Target: a response regulator from a Deltaproteobacteria bacterium.

Target sequence: MRPEDSAHPIRVLVVDDDPRLVMAMSDVLAAEGYETKTAQNGEVAIRQLASFSPDVMLLDMEMPKMDGFDVLRWLKKNGIQVPVVIASNNDDVSAKELGAVAKLPKPFDLDQLLAALASALGKPAHTRYVIYRIDAGQQMAGCHEVR

Starting minibinder: PPPSFFAKYFGRSPEDFLRQLEAAARRRAAAAAADDDDDDGPYANIPRSDLLWMLAMLRAELRYHAENGLPLPPGLRRMFEENVAFIEEILARR

The two are predicted to dock like this:
């Protein structure tokens, strides 16, 4: 293994006010080889941007106080270009309109989470997790899946 | 307290969560190729990544309630504990 062939672990900042989901996501992302930090609100998330320098942010839109919209607005105002995957249960929320690179509709599973992160990083997920079923070719990043 | 972790992220009760797992297993039966272990029951064709996600979610729920002194209803706690043990056994067998 060479350093240039094995970049440092991709750093994911997980921003969600639910401590149980944060625990679960941190555990599964670490098992997938990501380095993770967590923030339970927007103010902590903003401080972590400087100290952790994440490669991608997973941002819950439905947080109390400083919500996901406030965080995205702060990023735009300050010229911060970290890729953001927004997580939301609101169909009217659009990643493109908010300057995020992807939307992870709640509820989601691990394959959806990993695919959204890979899309945000401009890379295929671990190839085996990006399912290539007959219809899965349309579930790559940017694919809008119907039920 | 707010809806359980399962309600927030699965939109449903714990029974609906288990129903979702069973449905996912059925959808993946033809695609989940290499595991010939027939003893897994409703989890037989669930990919390893989905089992890891389920395990992490169940463990997080149990850990949160234990650390914060918040009792789960006894039937729900038992169901979570039984599913954790079952998933761990499946993962250990490969």
């Amino acid at each position: 293994m060479r350093p240039e062939d094995s970049a440092h672990p991709i750093r994911v900042l997980v921003v969600d006010d639910d401590p149980r989901l944060v625990m679960a996501m941190s555990d599964v992302l670490a098992a997938e080889g990501y380095e993770t930090k967590t923030a339970q609100n927007g103010e902590v998330a903003i401080r972590q941007l400087a100290s952790f320098s994440p490669d991608v942010m997973l941002l819950d839109m439905e947080m109390p106080k400083m919500d996901g919209f406030d965080v995205l607005r702060w990023l735009k105002k300050n010229g911060i270009q970290v890729p953001v995957v927004i997580a939301s249960n609101n169909d009217d929320v659009s990643a493109k309109e908010l300057g995020a690179v992807a939307k992870l509709p709640k509820p989601f599973d691990l394959d959806q989470l990993l695919a959204a992160l890979a899309s945000a990083l401009g890379k295929p997920a671990h190839t085996r997790y990006v399912i290539y079923r007959i219809d899965a070719g349309q579930q790559m990043a940017g694919c809008h899946e119907v039920r | 307290p707010p809806p359980s972790f399962f309600a927030k992220y699965f939109g449903r009760s714990p029974e609906d969560f288990l129903r979702q797992l069973e449905a996912a297993a059925r959808r993946r039966a033809a695609a989940a190729a290499a595991d010939d272990d027939d003893d897994d029951g409703p989890y037989a064709n669930i990919p390893r990544s989905d089992l890891l996600w389920m395990l992490a979610m169940l463990r997080a729920e149990l850990r949160y309630h234990a650390e914060n002194g918040l009792p789960l209803p006894p039937g729900l706690r038992r169901m979570f504990e039984e599913n954790v043990a079952f998933i761990e056994e499946i993962l250990a067998r490969r």

All structures and binding effects described here are model predictions, and experiments might show something different.

## Candidate 1: A56R/Y64L

A56R/Y64L reduced predicted binding relative to the starting design, which remained the reference. On binder helix 3, Ala56 had rested against target Ala24, and Tyr64 against target Pro19 and Arg20. The candidate could not be placed reliably. Arginine may have crowded the close approach to Ala24, or leucine may have covered less surface than the ring.

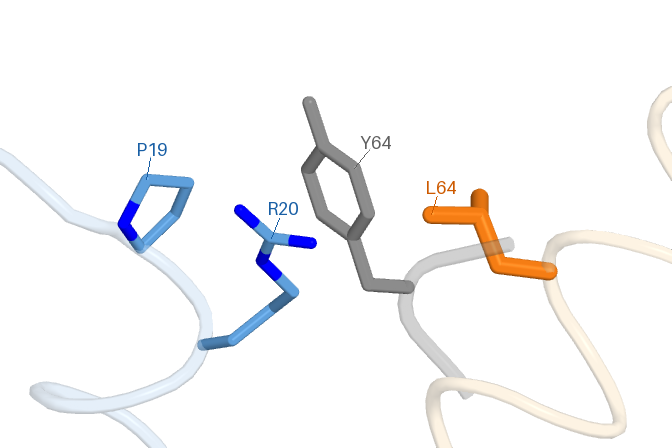
Y64L overlaid on the reference pose near target Pro19 and Arg20, with the old side chain gray, the new one orange and target residues blue. In every panel, a dashed line is a polar contact in that particular model; the text counts only contacts that most of the models share.

## Candidate 2: S49D/H65A/E67T

With S49D/H65A/E67T, computed binding went down, and the reference was kept. In helix 3, Ser49 had hydrogen-bonded to target Asp111, Glu67 had grazed target Met23, and His65 had lacked a stable partner. No dependable pose emerged, but repulsion between the new aspartate and Asp111 is a plausible cause.

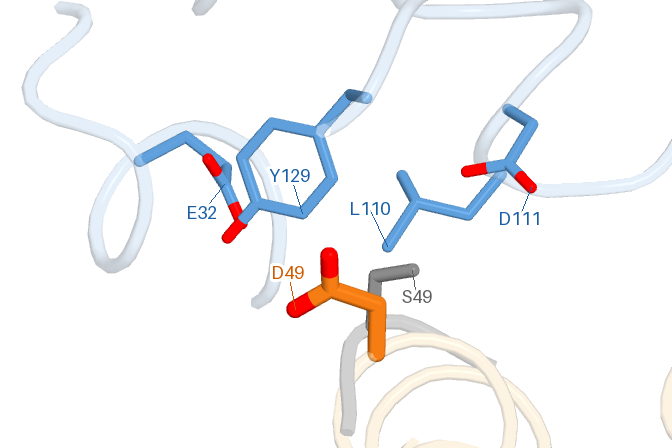
S49D overlaid on the reference pose, with target Glu32, Leu110, Asp111 and Tyr129.

## Candidate 3: K8N/Y9R/D50N

K8N/Y9R/D50N left predicted binding essentially unchanged and was not adopted. In helix 1, Tyr9 had lain against target Leu21 and Lys106. Arg9 kept the Leu21 contact and formed salt bridges with target Asp16, Asp17 and Asp60, but its positive charge sat near Lys106, possibly offsetting the gain. Binder position 8 lost marginal contacts, while position 50 picked some up.

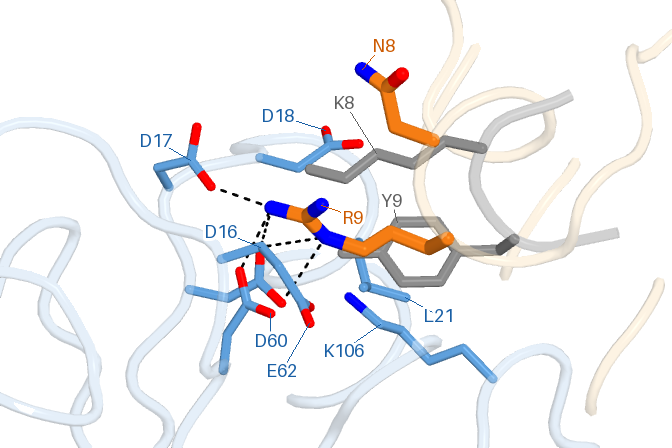
Y9R and K8N with target residues including Asp16, Asp17, Leu21, Asp60 and Lys106.

## Candidate 4: A34P/L52I

A34P/L52I improved predicted binding and became the reference. On helix 3, Leu52 had only brushed target Val28, whereas Ile52 settled against target Leu110 in a shifted pose. Isoleucine may fit this hydrophobic surface better. Binder loop position 34 had no lasting target contact before or after, though an indirect contribution from proline cannot be excluded.

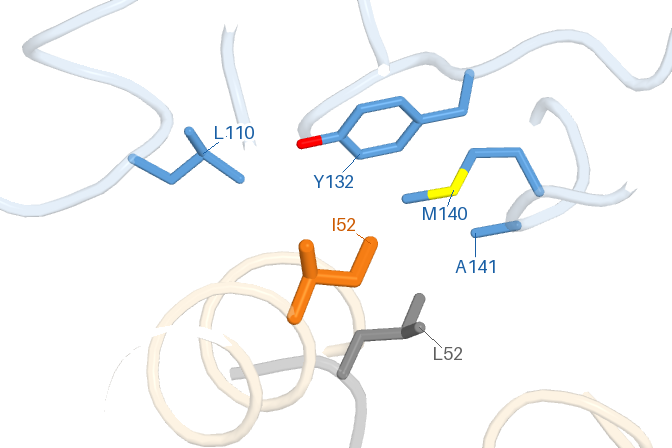
L52I near target Leu110, Tyr132, Met140 and Ala141, with the old binder overlaid on the new pose.

## Candidate 5: A56G/E61D

A56G/E61D scored far below the reference and was dropped. Binder Ala56 had contacted target Ala24, and Glu61 had formed a salt bridge with target Arg20. The new pose was uncertain. Glycine removes the methyl group and tends to loosen helices, while the shorter aspartate may reach Arg20 less easily.

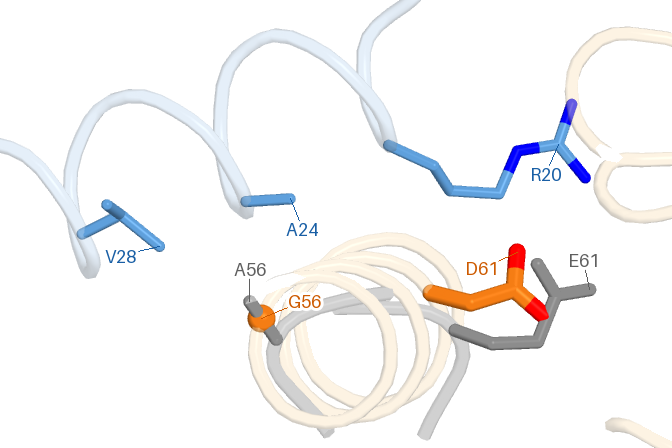
A56G and E61D overlaid on the reference pose, with target Arg20, Ala24 and Val28.

## Candidate 6: S49K/I52Y/E61N

Computed binding fell sharply with S49K/I52Y/E61N, so the reference stood. The replaced binder residues had supplied the hydrogen bond to target Asp111, the packing against Leu110 and the salt bridge to Arg20, respectively. Without a trustworthy pose, tyrosine's bulk and the loss of glutamate's charge are only possible explanations.

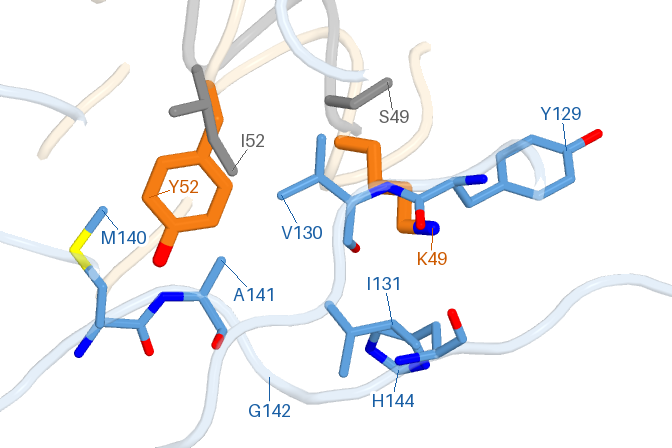
I52Y and S49K overlaid on the reference pose, with target residues including Tyr129, Val130, Met140 and Ala141.

## Candidate 7: I52M/A56F/R63L

I52M/A56F/R63L was predicted to diminish binding greatly and was discarded. Binder Ile52 had met target Leu110, while Arg63 had lain along target Met23 and paired with Asp27. The model found no convincing arrangement. Leucine cannot make that salt bridge, and phenylalanine may be too large where binder Ala56 faced target Ala24.

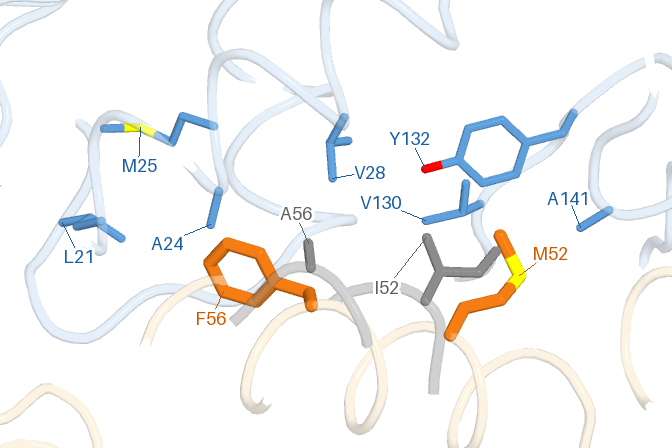
I52M and A56F overlaid on the reference pose, with target residues including Leu21, Ala24, Met25 and Val28.

## Candidate 8: P1S/M57L/A66D

P1S/M57L/A66D scored above the reference and replaced it. On helix 3, Met57 had touched target Leu21 and Ala24; Leu57 kept only Ala24 as the pose shifted. Binder positions 1 and 66 had no persistent target contact in either design. The contacts do not explain the gain, and no single mutation can be credited.

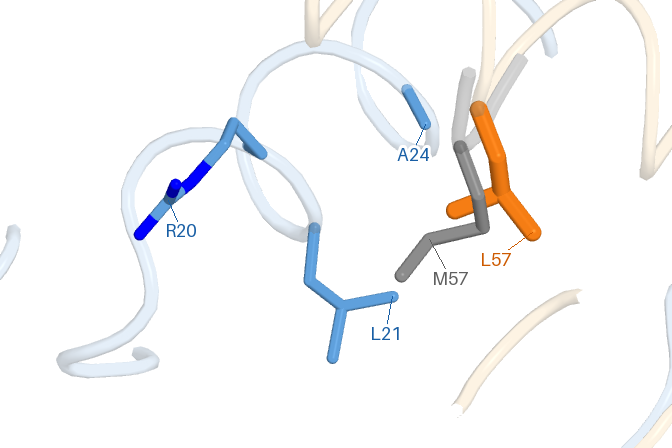
M57L with target Arg20, Leu21 and Ala24.

## Candidate 9: Y9W/Y64N

Predicted binding was strongly reduced by Y9W/Y64N, which was not kept. In the reference, binder Tyr9 only skimmed target Phe108 and Asp109, whereas Tyr64 covered target Pro19, Arg20 and Met23. Small, polar asparagine probably could not replace that broad contact, although the pose was unresolved and tryptophan may also have interfered.

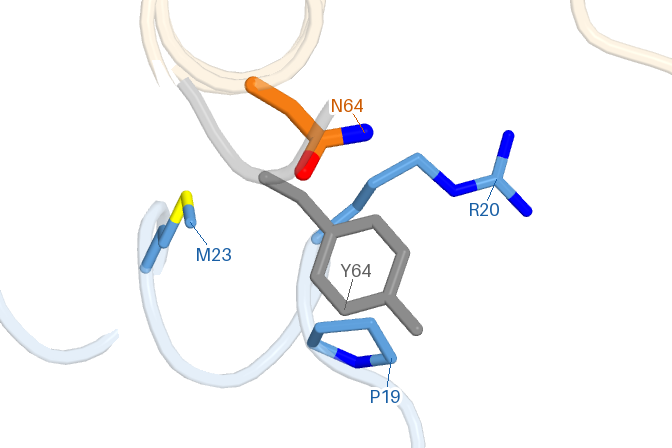
Y64N with target Pro19, Arg20 and Met23.

## Candidate 10: L57E/A60P/L91M

L57E/A60P/L91M sent computed binding far down, leaving the reference in place. Binder Ala60 had nestled among target Arg20, Met23 and Ala24, with Leu57 also against Ala24. Leu91, in helix 4, had merely grazed target Gln139. No reliable complex was predicted. Proline could distort helix 3, and glutamate would bring charge to a nonpolar contact.

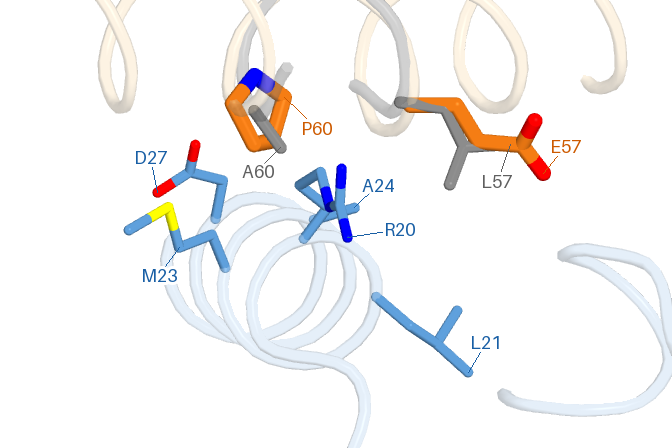
L57E and A60P overlaid on the reference pose, with target residues including Arg20, Met23 and Ala24.

## Candidate 11: A56V/E61L

A56V/E61L scored far below the reference and was set aside. Its placement was uncertain, but leucine cannot reproduce the salt bridge from binder Glu61 to target Arg20. Valine is also bulkier and less favorable in helices than alanine, so it may have fitted poorly opposite target Ala24.

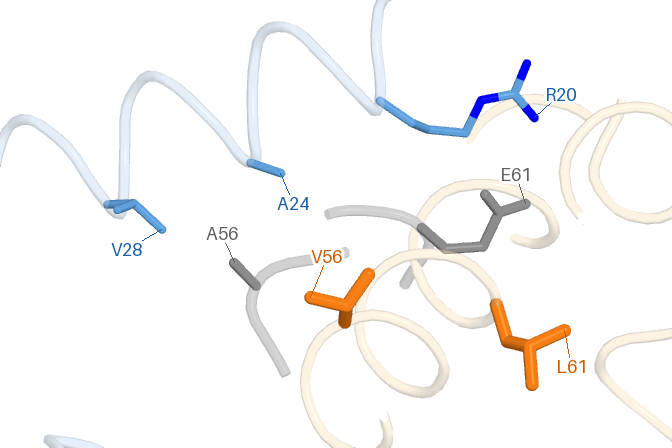
A56V and E61L overlaid on the reference pose, with target Arg20, Ala24 and Val28.

## Candidate 12: S49R/L91Y/A92W

S49R/L91Y/A92W was predicted to diminish binding and was not carried forward. Binder Arg49 replaced serine's hydrogen bond to target Asp111 with a salt bridge and reached target Leu110 and Leu114. The pose shifted, and binder Phe5 gained contact with target Leu21, while the new helix 4 aromatics found no steady target partner. These added contacts leave the decline unexplained.

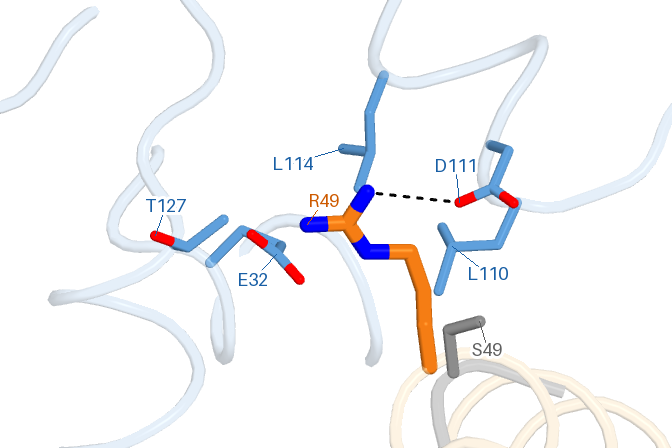
S49R with target residues including Leu110, Asp111 and Leu114.

## Candidate 13: I52N/W53G

With I52N/W53G, computed binding dropped steeply, and the reference was retained. Binder Trp53 had spanned target Leu21, Ala24, Met25, Val28, Phe108, Asp109 and Leu110, with neighboring Ile52 also against Leu110. The candidate had no credible pose, probably because the two mutations together removed much of the interface's hydrophobic center.

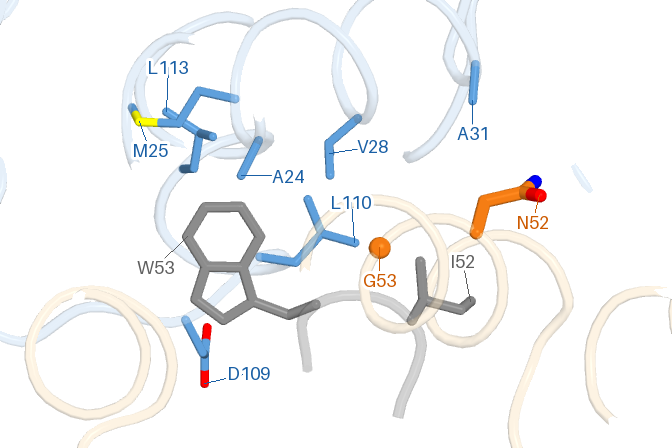
W53G and I52N with target residues including Ala24, Met25, Val28 and Leu110.

## Candidate 14: Y9F/L57E

Y9F/L57E greatly reduced predicted binding and was rejected. Binder Tyr9 had made only glancing contact with target Phe108 and Asp109, while Leu57 had leaned on target Ala24. As in candidate 10, which shared L57E, the pose was unresolved. This suggests that a negative charge suits position 57 poorly, though the mutation was never tested alone.

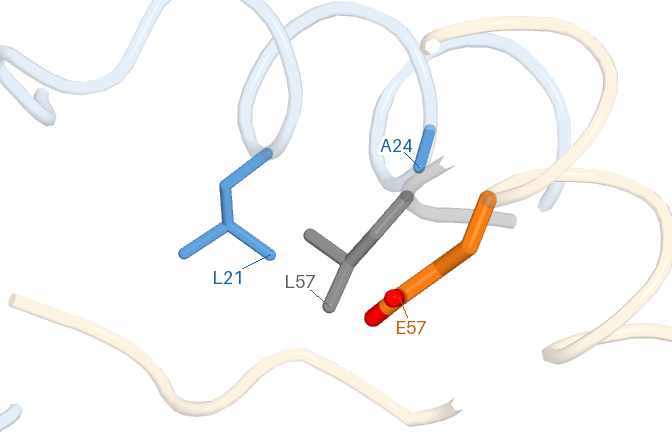
L57E with target Leu21 and Ala24.

## Candidate 15: L55F/R63L/Y64F

L55F/R63L/Y64F scored far below the reference and was not adopted. Binder Leu63 lost the salt bridge to target Asp27 and hardly reached Met23. Binder Phe64 kept target Pro19 and Arg20 but lost Met23. In the shifted pose, binder Phe55 newly met target Tyr132 and binder Arg59 paired with Asp27, apparently without making up for the weaker coverage around Met23.

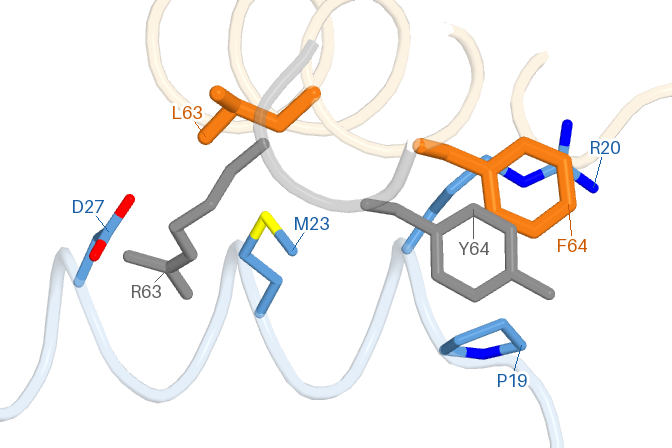
Y64F and R63L with target Pro19, Arg20, Met23 and Asp27.

## Candidate 16: S4E/F10S

S4E/F10S was predicted to boost binding and became the reference. Neither helix 1 position had held a steady target contact, and afterwards only Ser10 brushed target Pro107 and Phe108. The pose shifted, however: binder Phe5 gained target Arg20 and Leu21, Tyr9 gained target Lys106, and Leu57 left target Ala24. The benefit may have come indirectly, through better seating of helix 1.

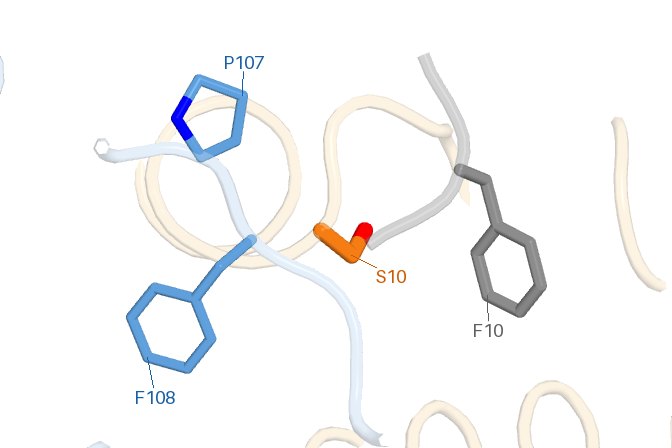
F10S near target Pro107 and Phe108, with the old binder overlaid on the new pose.

## Candidate 17: E61N/R78A

Computed binding went down sharply with E61N/R78A, so the reference stayed. Binder Asn61 still touched target Arg20, but a hydrogen bond replaced the salt bridge, and binder Phe5 lost target Leu21. The charge pairing therefore seems important. Position 78, in helix 4, had no stable target contact either way, though its mutation might have affected the binder's fold.

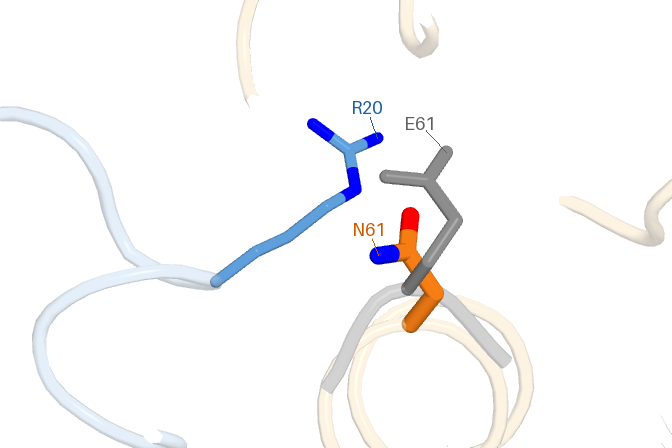
E61N with target Arg20.

## Final design

The best design was candidate 16, which carried P1S/S4E/F10S/A34P/L52I/M57L/A66D. Its predicted binding was greatly improved over the start, and its interface was modelled with confidence.

Final sequence: SPPEFFAKYSGRSPEDFLRQLEAAARRRAAAAAPDDDDDDGPYANIPRSDLIWMLALLRAELRYHDENGLPLPPGLRRMFEENVAFIEEILARR

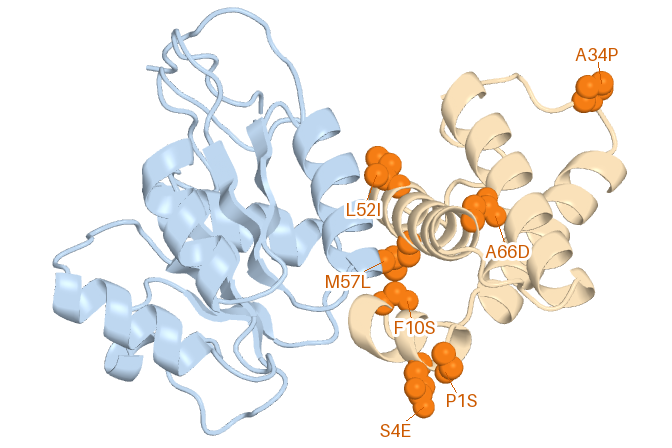
The final complex, with the target pale blue, the binder pale orange and side chains that differ from the start as orange spheres.

## What the predictions favor

The predictions favor an interface built on binder helix 3. At its center, a large aromatic, Trp53, bridges the target's Leu21 to Val28 helix and its Phe108 to Leu110 segment, with aliphatic Ile52 against Leu110. Small, helix-friendly Ala56 and Ala60 lie close to target Ala24, and the ring of Tyr64 covers target Pro19, Arg20 and Met23. Matched polar residues flank this core: Glu61 for target Arg20, Arg63 for target Asp27 and Ser49 for target Asp111. From helix 1, Phe5 and Tyr9 add aromatic packing around target Leu21, and Tyr9 hydrogen-bonds to target Asp16.

Because mutations always came in groups, the choices to avoid are inferences. The predictions disfavored binders with a charge at 49, glycine or larger side chains replacing Ala56, glutamate at 57, proline at 60, or the tested replacements of Trp53, Glu61, Arg63 and Tyr64. Candidates with extra salt bridges from positions 9 or 49 showed no computed gain. The favored designs kept the core and combined conservative hydrophobic swaps with changes outside the main contacts.